What does a binder do with an arginine standing on a loop of its target, positively charged, flexible and long? It can offer an acid to pair with the charge, or a partner for the backbone, or a flat surface to lie against. That arginine belongs to the translesion error-prone DNA polymerase V autoproteolytic subunit from Pseudomonadota, perhaps just one domain of it, and our binder is a nanobody.

The target's sequence: MVQGTVRAGFPSPADDFSVKRHDLNELLITHPSATFFWRVRGTSMLAAGIADGDILVVNRALVPHHGDIVVAEVDNDFTVKYLHKRAGRVKLRAADPTFPDIVFEDAEAQRLVVVGVVTSTIKRFR

The nanobody we start from: QVQLQESGGGLVQAGGSLRLSCAASGNTYSTRRMGWYRQAPGKEREFVAAIEWDGSADYADSVKGRFTISRDNAKNTVYLQMNSLKPEDTAVYYCASISYSYWGQGTQVTVSS

A model of the two together, with the target as the first chain:
């Protein structure tokens, strides 16, 4: 991984790029055995910077908190959303307000399984 | 809902062993992925180990090879066998229902030199 910075605009030969092999696991992963990669399908989180085809870094050693972006299983379907967990209420919310919230009332809370907390996204251009 | 009760903490000499238990009461959906976390004085709570319903386990690097997490699904109980204990393992140990963010009250483990 390149350790320098790349300026947009004019090239600068004075920029010092230190090219070494970096292990992305060291940069992105605190718990390798509890970390999974998940490909995104859909656009409900685009306003959070998560686009269709991006790769999520999902940490299953984290206990989810209100406001986290999570991968969740609901009725055997998987989704990526914001977790809203306040005052005994649990919701999954898209970043795009045109998508409806998924609300879990008391008896329905067991329908939601948080698979893990999204800590990073990897965006590929090629 | 689930309630979690830890037990088995105490004082132990370095090199010794302890076995922690976490008894869960409530529906089994809340205990599909269970974990142990610990918090030393002045530090943030950190991950120790997690176990799936099927017995598949994950460990923090600092405890691999010394600690073993296991579960008895009939008793809805999760265990942490802690061997070769070090003073650095001194902490309050918490049981958690990870996917549902439920926590136990904690049990103190103190490892003396």
């Amino acid at each position: 991984m390149v350790q320098g910075t790349v300026r947009a605009g004019f090239p600068s030969p004075a920029d010092d790029f230190s090219v070494k092999r970096h292990d992305l696991n060291e940069l992105l992963i605190t718990h390798p055995s509890a970390t999974f990669f998940w490909r995104v399908r859909g656009t409900s989180m685009l306003a959070a910077g998560i686009a269709d085809g991006d790769i999520l870094v999902v940490n299953r050693a984290l206990v989810p908190h209100h406001g986290d972006i999570v991968v969740a299983e609901v009725d055997n379907d998987f989704t990526v959303k914001y977790l809203h967990k306040r005052a005994g209420r649990v919701k999954l919310r898209a970043a795009d307000p045109t998508f409806p919230d998924i609300v879990f009332e008391d008896a329905e809370a067991q329908r939601l399984v948080v698979v893990g907390v999204v800590t990073s996204t990897i965006k590929r251009f090629r | 809902q689930v309630q979690l009760q830890e037990s088995g903490g105490g004082l132990v000499q370095a090199g010794g062993s302890l076995r922690l238990s976490c008894a869960a009461s409530g529906n089994t959906y809340s205990t599909r992925r269970m974990g142990w976390y610990r918090q030393a004085p002045g530090k943030e709570r950190e991950f120790v180990a997690a176990i799936e319903w099927d017995g598949s386990a994950d460990y923090a690097d600092s405890v691999k090879g010394r600690f073993t997490i296991s579960r008895d699904n009939a008793k809805n109980t999760v265990y942490l066998q802690m061997n070769s204990l070090k003073p650095e393992d001194t902490a309050v140990y918490y049981c958690a229902s990870i996917s549902y963010s439920y926590w136990g009250q904690g049990t103190q483990v103190t490892v003396s030199s």

Both chains are numbered sequentially as shown, so the nanobody's numbers follow no antibody scheme. The arginine is the target's Arg60. Around it lie the loop residues Ala61 to Pro64, a strand from Leu112 to Val115, and Glu73 and Lys85 on neighboring strands. In the starting model, the binder's Glu52 forms a salt bridge with Arg60, while its Arg33 hydrogen-bonds to Arg60's backbone even though the two like charges sit close together.

Nothing here is measured: the structures are modelled, and each verdict on binding is a computed one, drawn from how a prediction model rates the interface. The starting design is our first running best, and each candidate is compared with whichever design holds that place at the time.

## Tyr29His with Ile98Phe

Would ordering Tyr29His, in CDR1, together with Ile98Phe, in CDR3, give us a better binder than we have now? No, a worse one is predicted, and the running best stays. Before the change, the binder's Tyr29 lies against the target's Gln110, and Ile98 against Val63. Afterwards the model settles on no reliable placement for either new side chain. Phenylalanine is bulkier than isoleucine, so it may crowd the spot at Val63, but the two mutations arrive together and we can't divide the blame.

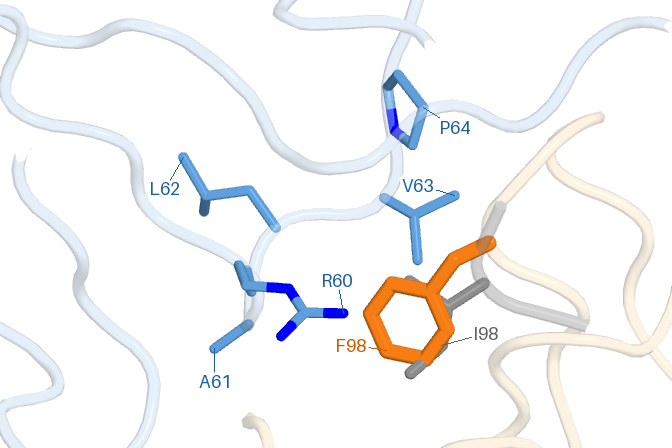
Close-up of Ile98Phe with the target's Arg60, Ala61, Leu62, Val63 and Pro64; the old side chain is gray, the new one orange and the target blue. The close-ups each come from a single predicted structure, whose polar contacts are dashed; a bond that most other predictions lack is treated as absent in the text.

## Arg32Tyr with Ser99Asn

Would a variant carrying Arg32Tyr in CDR1 and Ser99Asn in CDR3 hurt the binder's grip on the target? Yes, it is predicted to weaken binding by a large margin, so neither mutation is kept. Arg32 starts out in a salt bridge with the target's Glu73 and also rests on Val113; Ser99 hydrogen-bonds to the backbone of Val114. The new contacts can't be read with any trust. Tyrosine carries no positive charge to answer Glu73, which probably matters, though the asparagine may share the fault.

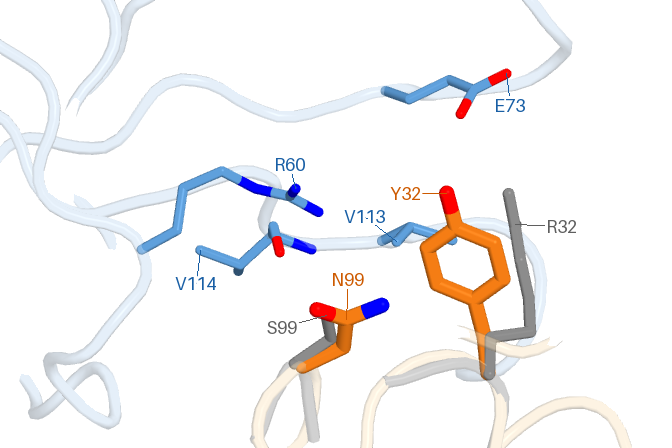
Close-up of Arg32Tyr and Ser99Asn, laid onto the earlier design's pose, with the target's Arg60, Glu73, Val113 and Val114.

## Tyr100Phe with Ser101Asp

What do Tyr100Phe and Ser101Asp, neighbors in CDR3, do to the strength of the complex? They weaken it greatly, by the model's reckoning, and the running best is unchanged. Tyr100 begins with a rich set of contacts: its backbone hydrogen-bonds to the target's Lys85, and its side chain hydrogen-bonds to the backbone of Gln110 and Leu112 and lies against Gln110. Ser101 hydrogen-bonds to the backbone of Pro64. The variant's own contacts are too uncertain to compare. Aspartate is larger than serine and may not fit as neatly, but which mutation does the damage? This pair can't tell us.

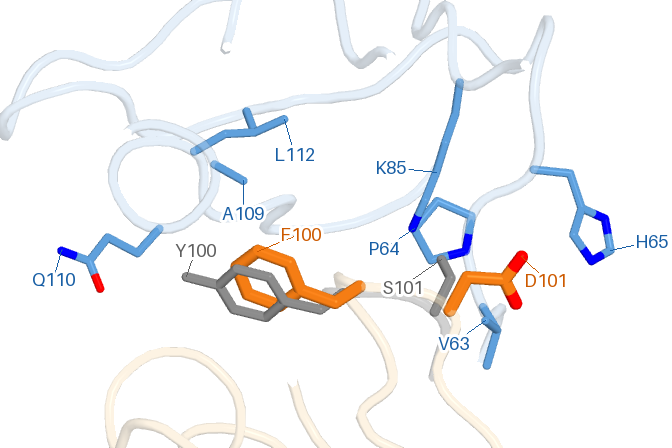
Close-up of Tyr100Phe and Ser101Asp, laid onto the earlier design's pose, with the target's Val63, Pro64, His65, Lys85, Ala109, Gln110 and Leu112.

## Tyr100Phe by itself

Would ordering Tyr100Phe alone give us a better binder than the running best? No, an equivalent one is expected, and the running best stays in place. Phenylalanine has no hydroxyl, and the side chain's hydrogen bonds to the backbone of the target's Gln110 and Leu112 disappear, along with the packing on Gln110. What survives is the backbone hydrogen bond to Lys85, which doesn't depend on the side chain. The lost contacts seem to be worth little overall. Looking back at the previous pair, suspicion shifts to Ser101Asp, or to the combination.

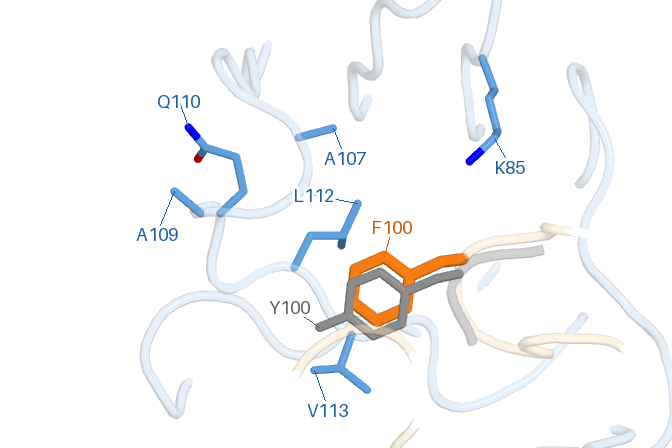
Close-up of Tyr100Phe with the target's Lys85, Ala107, Ala109, Gln110, Leu112 and Val113.

## Ile98Leu

Would the Ile98Leu variant, one greasy CDR3 residue for another, hurt the binder's grip? Yes, the predicted weakening is large, and isoleucine stays. Ile98 nestles against the target's Val63; for leucine the model offers no dependable arrangement. The two side chains are equally large and equally nonpolar, but they branch differently. The likely lesson is that Val63 asks for a particular shape as well as greasiness.

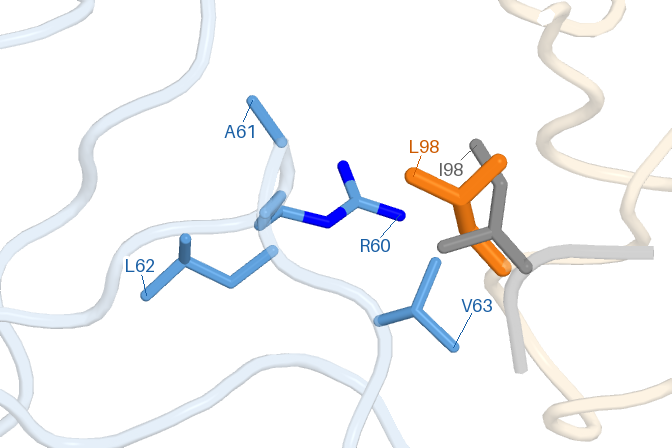
Close-up of Ile98Leu with the target's Arg60, Ala61, Leu62 and Val63.

## Ile98Leu with Tyr100Phe

What does Ile98Leu do to the strength of the complex when Tyr100Phe comes with it? The pair weakens it severely in the prediction, and the running best holds. The starting contacts are those we know: Ile98 on the target's Val63, Tyr100 reaching Lys85, Gln110 and Leu112. No trustworthy replacements appear. Since phenylalanine alone is predicted neutral and leucine alone is predicted very harmful, leucine is the likelier cause, and the phenylalanine doesn't rescue it.

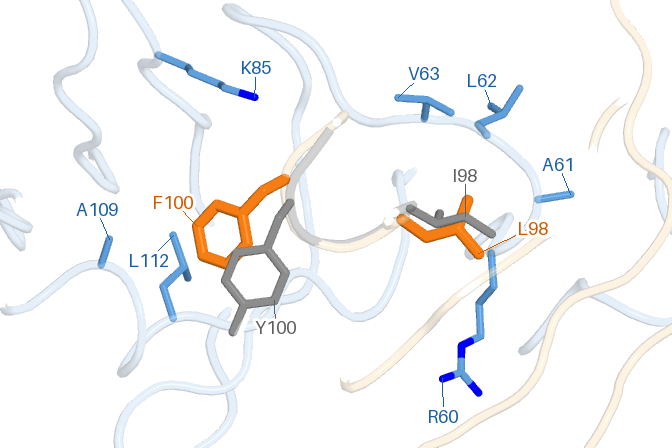
Close-up of Ile98Leu and Tyr100Phe with the target's Arg60, Ala61, Leu62, Val63, Lys85, Ala109 and Leu112.

## Asp58Ile with Tyr59Gln

Would ordering Asp58Ile and Tyr59Gln, side by side in CDR2, give us a better binder? No, the model expects an equivalent one, and neither mutation is carried forward. Isoleucine rests on the target's Ser33 and Ala34 just as the aspartate does, and residue 59 only grazes Ser33 before and after. Elsewhere, the binder's Arg33 trades its hydrogen bond to Arg60's backbone for ones to the backbone of Val114 and Val115, and Ser101 now touches Lys85. The simplest inference is that this edge doesn't depend on the acid's charge.

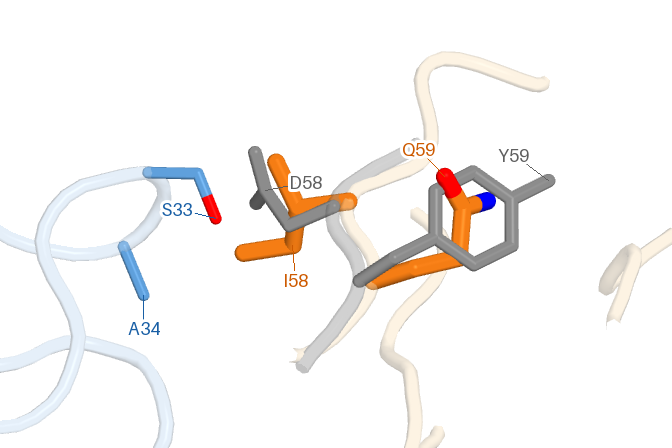
Close-up of Asp58Ile and Tyr59Gln with the target's Ser33 and Ala34.

## Asp58Gln with Ala96Phe

Would a variant with Asp58Gln in CDR2 and Ala96Phe in CDR3 hurt the binder's grip? Yes, binding is predicted to be much weaker, and the running best remains. Asp58 sits on the target's Ser33 and Ala34, while Ala96 only brushes Val63. Neither replacement has a position we can rely on. Phenylalanine is far larger than alanine and could disturb its surroundings, but with two mutations at once that remains a suspicion.

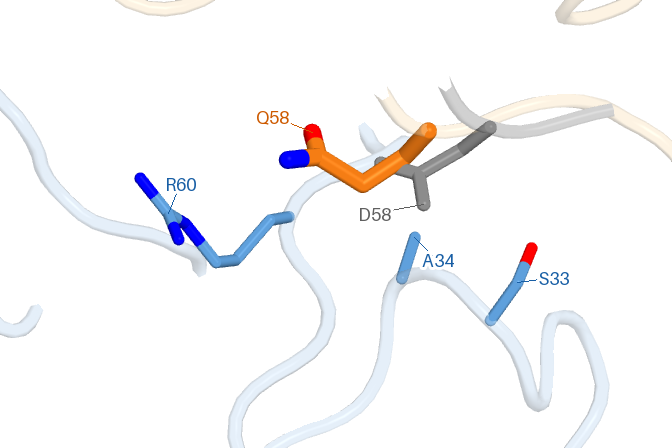
Close-up of Asp58Gln with the target's Ser33, Ala34 and Arg60.

## Arg33Val

What does Arg33Val, in CDR1, do to the strength of the complex? It weakens it greatly, according to the model, so arginine stays for now. Arg33 hydrogen-bonds to the backbone of the target's Arg60 and lies against that residue, despite the matching charges. Valine's contacts can't be placed with any certainty. It does relieve the like charges, but its small, nonpolar side chain can't hydrogen-bond, and that is probably the greater cost.

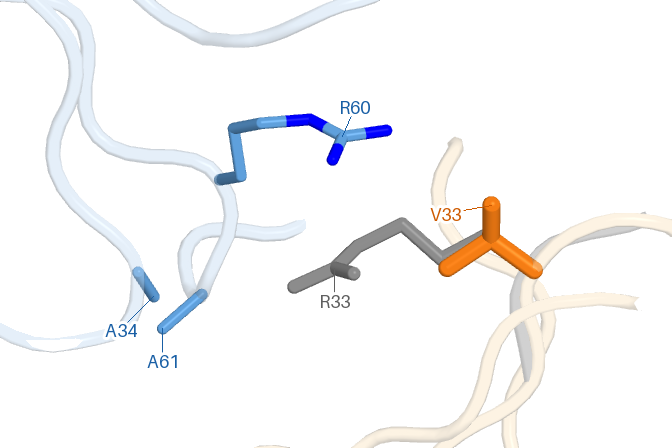
Close-up of Arg33Val, laid onto the earlier design's pose, with the target's Ala34, Arg60 and Ala61.

## Tyr29Val

Would ordering Tyr29Val, also in CDR1, give us a better binder than the running best? No, a much worse one is predicted, and the tyrosine is kept. Tyr29 packs against the target's Gln110, and no reliable contact can be read for the valine. Is one patch of packing enough to account for so large a drop? The contacts alone don't explain it.

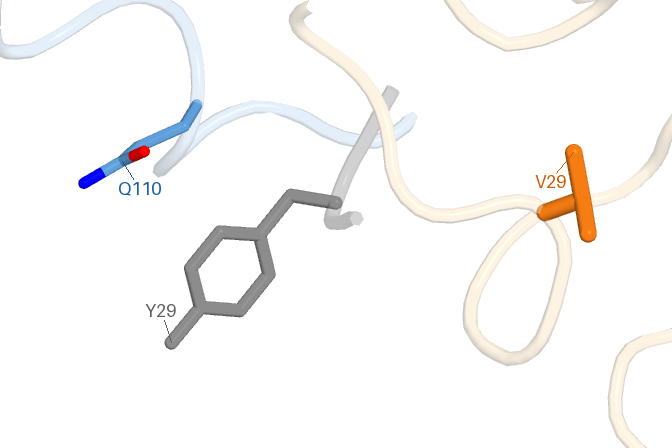
Close-up of Tyr29Val, laid onto the earlier design's pose, with the target's Gln110.

## Asp58Gly

Would the Asp58Gly variant hurt the binder's grip, now that CDR2 loses a whole side chain? No, binding is predicted to hold steady, and the running best doesn't change. The aspartate's packing on the target's Ser33 and Ala34 shrinks to a faint touch on Ser33. Meanwhile the binder's Arg33 gains hydrogen bonds to the backbone of Val114 and Val115. Those gains may offset the loss, and aspartate again looks dispensable here.

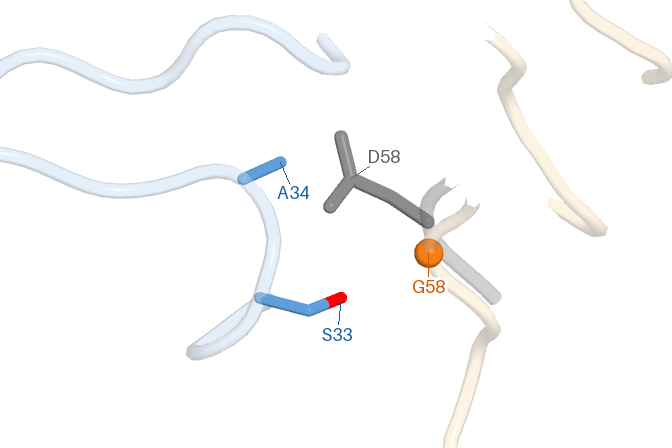
Close-up of Asp58Gly with the target's Ser33 and Ala34.

## Tyr29Glu with Arg32Tyr

What do Tyr29Glu and Arg32Tyr, both in CDR1, do to the strength of the complex? They weaken it greatly in the prediction, and both are dropped. Tyr29 leaves its place against the target's Gln110, and Arg32 gives up its salt bridge with Glu73 and its packing on Val113. No dependable contacts replace them. The pair removes a positive charge and adds a negative one on a side of the target that holds Glu73, which is a plausible reason, though the two effects aren't separated.

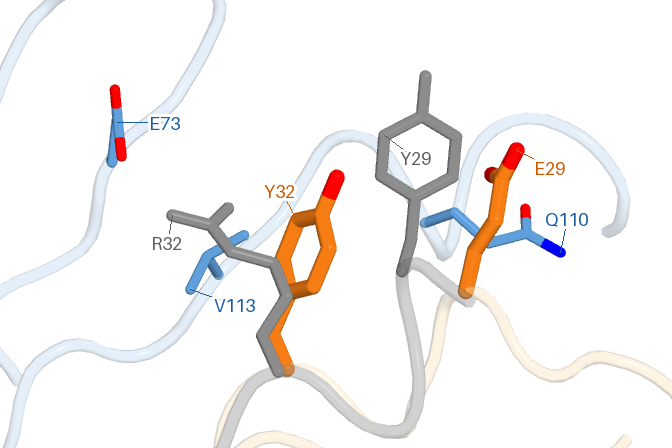
Close-up of Tyr29Glu and Arg32Tyr with the target's Glu73, Gln110 and Val113.

## Arg33Tyr with Tyr100Phe

Would ordering Arg33Tyr in CDR1 with Tyr100Phe in CDR3 give us a better binder than we have now? Yes, a better one is predicted, and both mutations go into the new running best. Tyr33 keeps what Arg33 had, the hydrogen bond to the backbone of the target's Arg60 and the packing on it, without setting a second positive charge beside it. That relief is a likely contributor. Phe100 keeps its backbone hydrogen bond to Lys85 and now packs on Glu108, to which the binder's Asn27 and Tyr102 also hydrogen-bond. Tyr29 moves from Gln110 to Arg111. Phenylalanine alone is predicted neutral, so the gain points to the tyrosine or to the partnership.

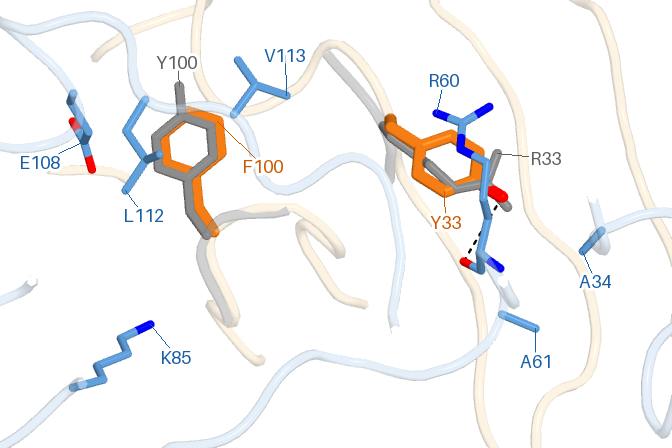
Close-up of Arg33Tyr and Tyr100Phe with the target's Ala34, Arg60, Ala61, Lys85, Glu108, Leu112 and Val113.

## Asn27Asp with Tyr102Phe

Would a variant with Asn27Asp in CDR1 and Tyr102Phe in CDR3 hurt the grip of this new running best? Yes, it is predicted to weaken binding greatly, and neither is adopted. Asn27 and Tyr102 both hydrogen-bond to the target's Glu108, and Tyr102 packs on it too. The variant's contacts there are unresolved. Aspartate brings a negative charge towards an acid, and repulsion is a reasonable guess, but the lost tyrosine hydroxyl may also count.

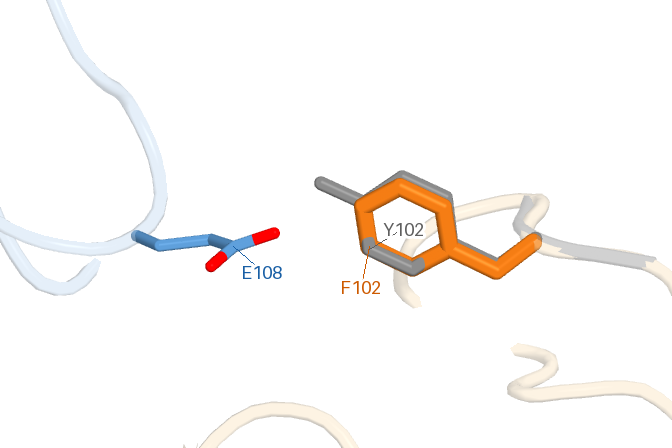
Close-up of Tyr102Phe, laid onto the earlier design's pose, with the target's Glu108.

## Asp58Gln by itself

What does Asp58Gln alone, back in CDR2, do to the strength of the complex? It strengthens it, the model predicts, and glutamine joins the running best. Yet what changes at the interface? The glutamine packs on the target's Ser33 and Ala34 exactly as the aspartate does, so the listed contacts don't explain the gain. The result does make glutamine a less likely culprit in its earlier pairing with Ala96Phe, although the background has changed since.

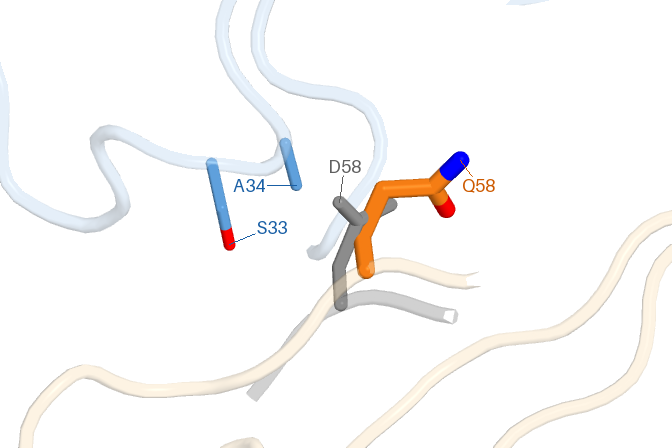
Close-up of Asp58Gln with the target's Ser33 and Ala34.

## Tyr33Leu

Would ordering Tyr33Leu, at the CDR1 position facing Arg60, give us a better binder? No, a much worse one is predicted, and the tyrosine stays. Tyr33 hydrogen-bonds to the backbone of the target's Arg60 and packs on it; leucine finds no placement we can trust. Like valine before it, leucine is nonpolar and can't make that hydrogen bond, which is the probable reason.

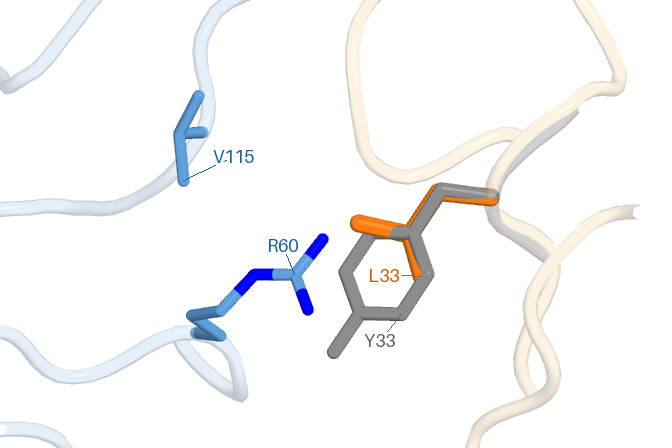
Close-up of Tyr33Leu, laid onto the earlier design's pose, with the target's Arg60 and Val115.

## Tyr29Gly with Tyr59His

Would a variant with Tyr29Gly in CDR1 and Tyr59His in CDR2 hurt the binder's grip? No, it is predicted to improve it, and both mutations enter the running best. Tyr29 gives up a hydrogen bond to the backbone of the target's Arg111 and packing on Arg111 and Val113; Gly29 merely skims Ala109 and Gln110. Residue 59 keeps its backbone hydrogen bond to Ser33. Around them, Asn27 turns to the backbone of Asp106, and Arg32 gains a hydrogen bond to the backbone of Gln110 and packs on it. Contacts to Glu108 from Gln1, Phe100 and Tyr102 are lost. Perhaps the small glycine lets the neighboring residues resettle, but the histidine may deserve some credit.

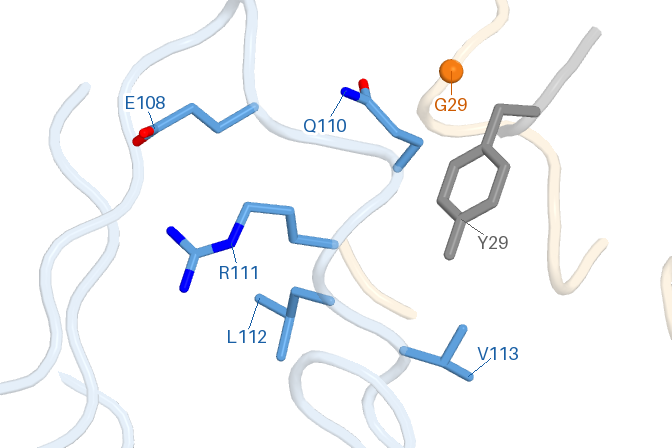
Close-up of Tyr29Gly with the target's Glu108, Gln110, Arg111, Leu112 and Val113.

## Ser30Gly with Ser101Asn

What do Ser30Gly in CDR1 and Ser101Asn in CDR3 do to the strength of the complex? They weaken it greatly in the prediction, and the running best stands. Ser30 barely meets the target's Ala109, and Gly30 has no lasting contact. Ser101 hydrogen-bonds to the backbone of Pro64 and to Lys85; Asn101 instead packs on Val63 and hydrogen-bonds to His65. Arg32 also loses its packing on Gln110. The larger asparagine probably can't keep serine's place, though the pair leaves some doubt.

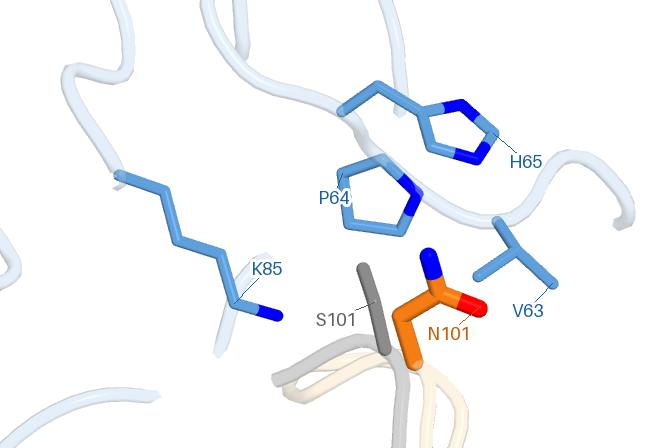
Close-up of Ser101Asn with the target's Val63, Pro64, His65 and Lys85.

## The design we end with

Which design is the overall best? It is the running best after Tyr29Gly and Tyr59His, which also carries Arg33Tyr, Asp58Gln and Tyr100Phe. It is predicted to bind far better than the start; whether it binds in reality is unknown.

The final nanobody: QVQLQESGGGLVQAGGSLRLSCAASGNTGSTRYMGWYRQAPGKEREFVAAIEWDGSAQHADSVKGRFTISRDNAKNTVYLQMNSLKPEDTAVYYCASISFSYWGQGTQVTVSS

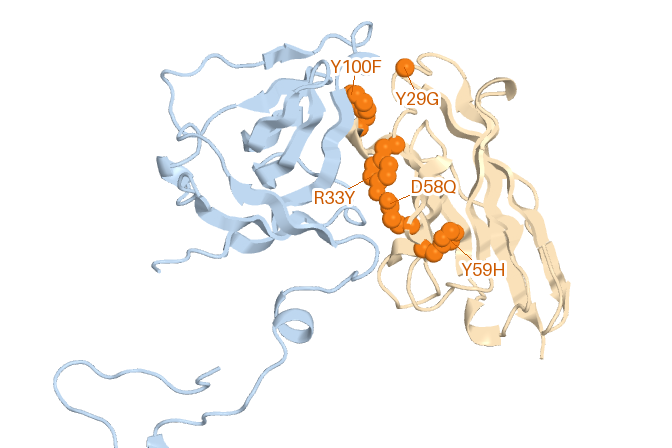
The whole final complex, with the target in pale blue, the binder in pale orange and the side chains that differ from the start as orange spheres.

## What this target wants from a binder

So what do the predictions favor? At Arg60, they favor a tyrosine at position 33, which packs and hydrogen-bonds without adding positive charge; valine and leucine both fare badly there. Glu52 supplies the matching acid, though no candidate tests it. At Val63, keep Ile98: leucine alone is predicted to be very harmful, and phenylalanine fares poorly in a pair.

Opposite Glu73, keep the positive charge of Arg32, since both pairs that replace it with tyrosine are much weaker. Keep Ser101 small, because aspartate and asparagine each appear in failing pairs. Ser99 and Asn27 also look worth leaving alone, on the thinner evidence of one pair each.

Where is there freedom? Position 100 accepts phenylalanine, with its backbone still holding Lys85. Position 58 needs no acid, and glutamine is the predicted favorite, for reasons the contacts don't show. Position 29 is subtler: valine is predicted to be harmful in the starting design, while glycine appears in a winning pair later, so its best residue may depend on its surroundings.

What should a designer avoid, then? Extra negative charge near Glu73 and Glu108, nonpolar side chains in place of the hydrogen bond at Arg60, and new bulk where CDR3 meets Val63 and Pro64.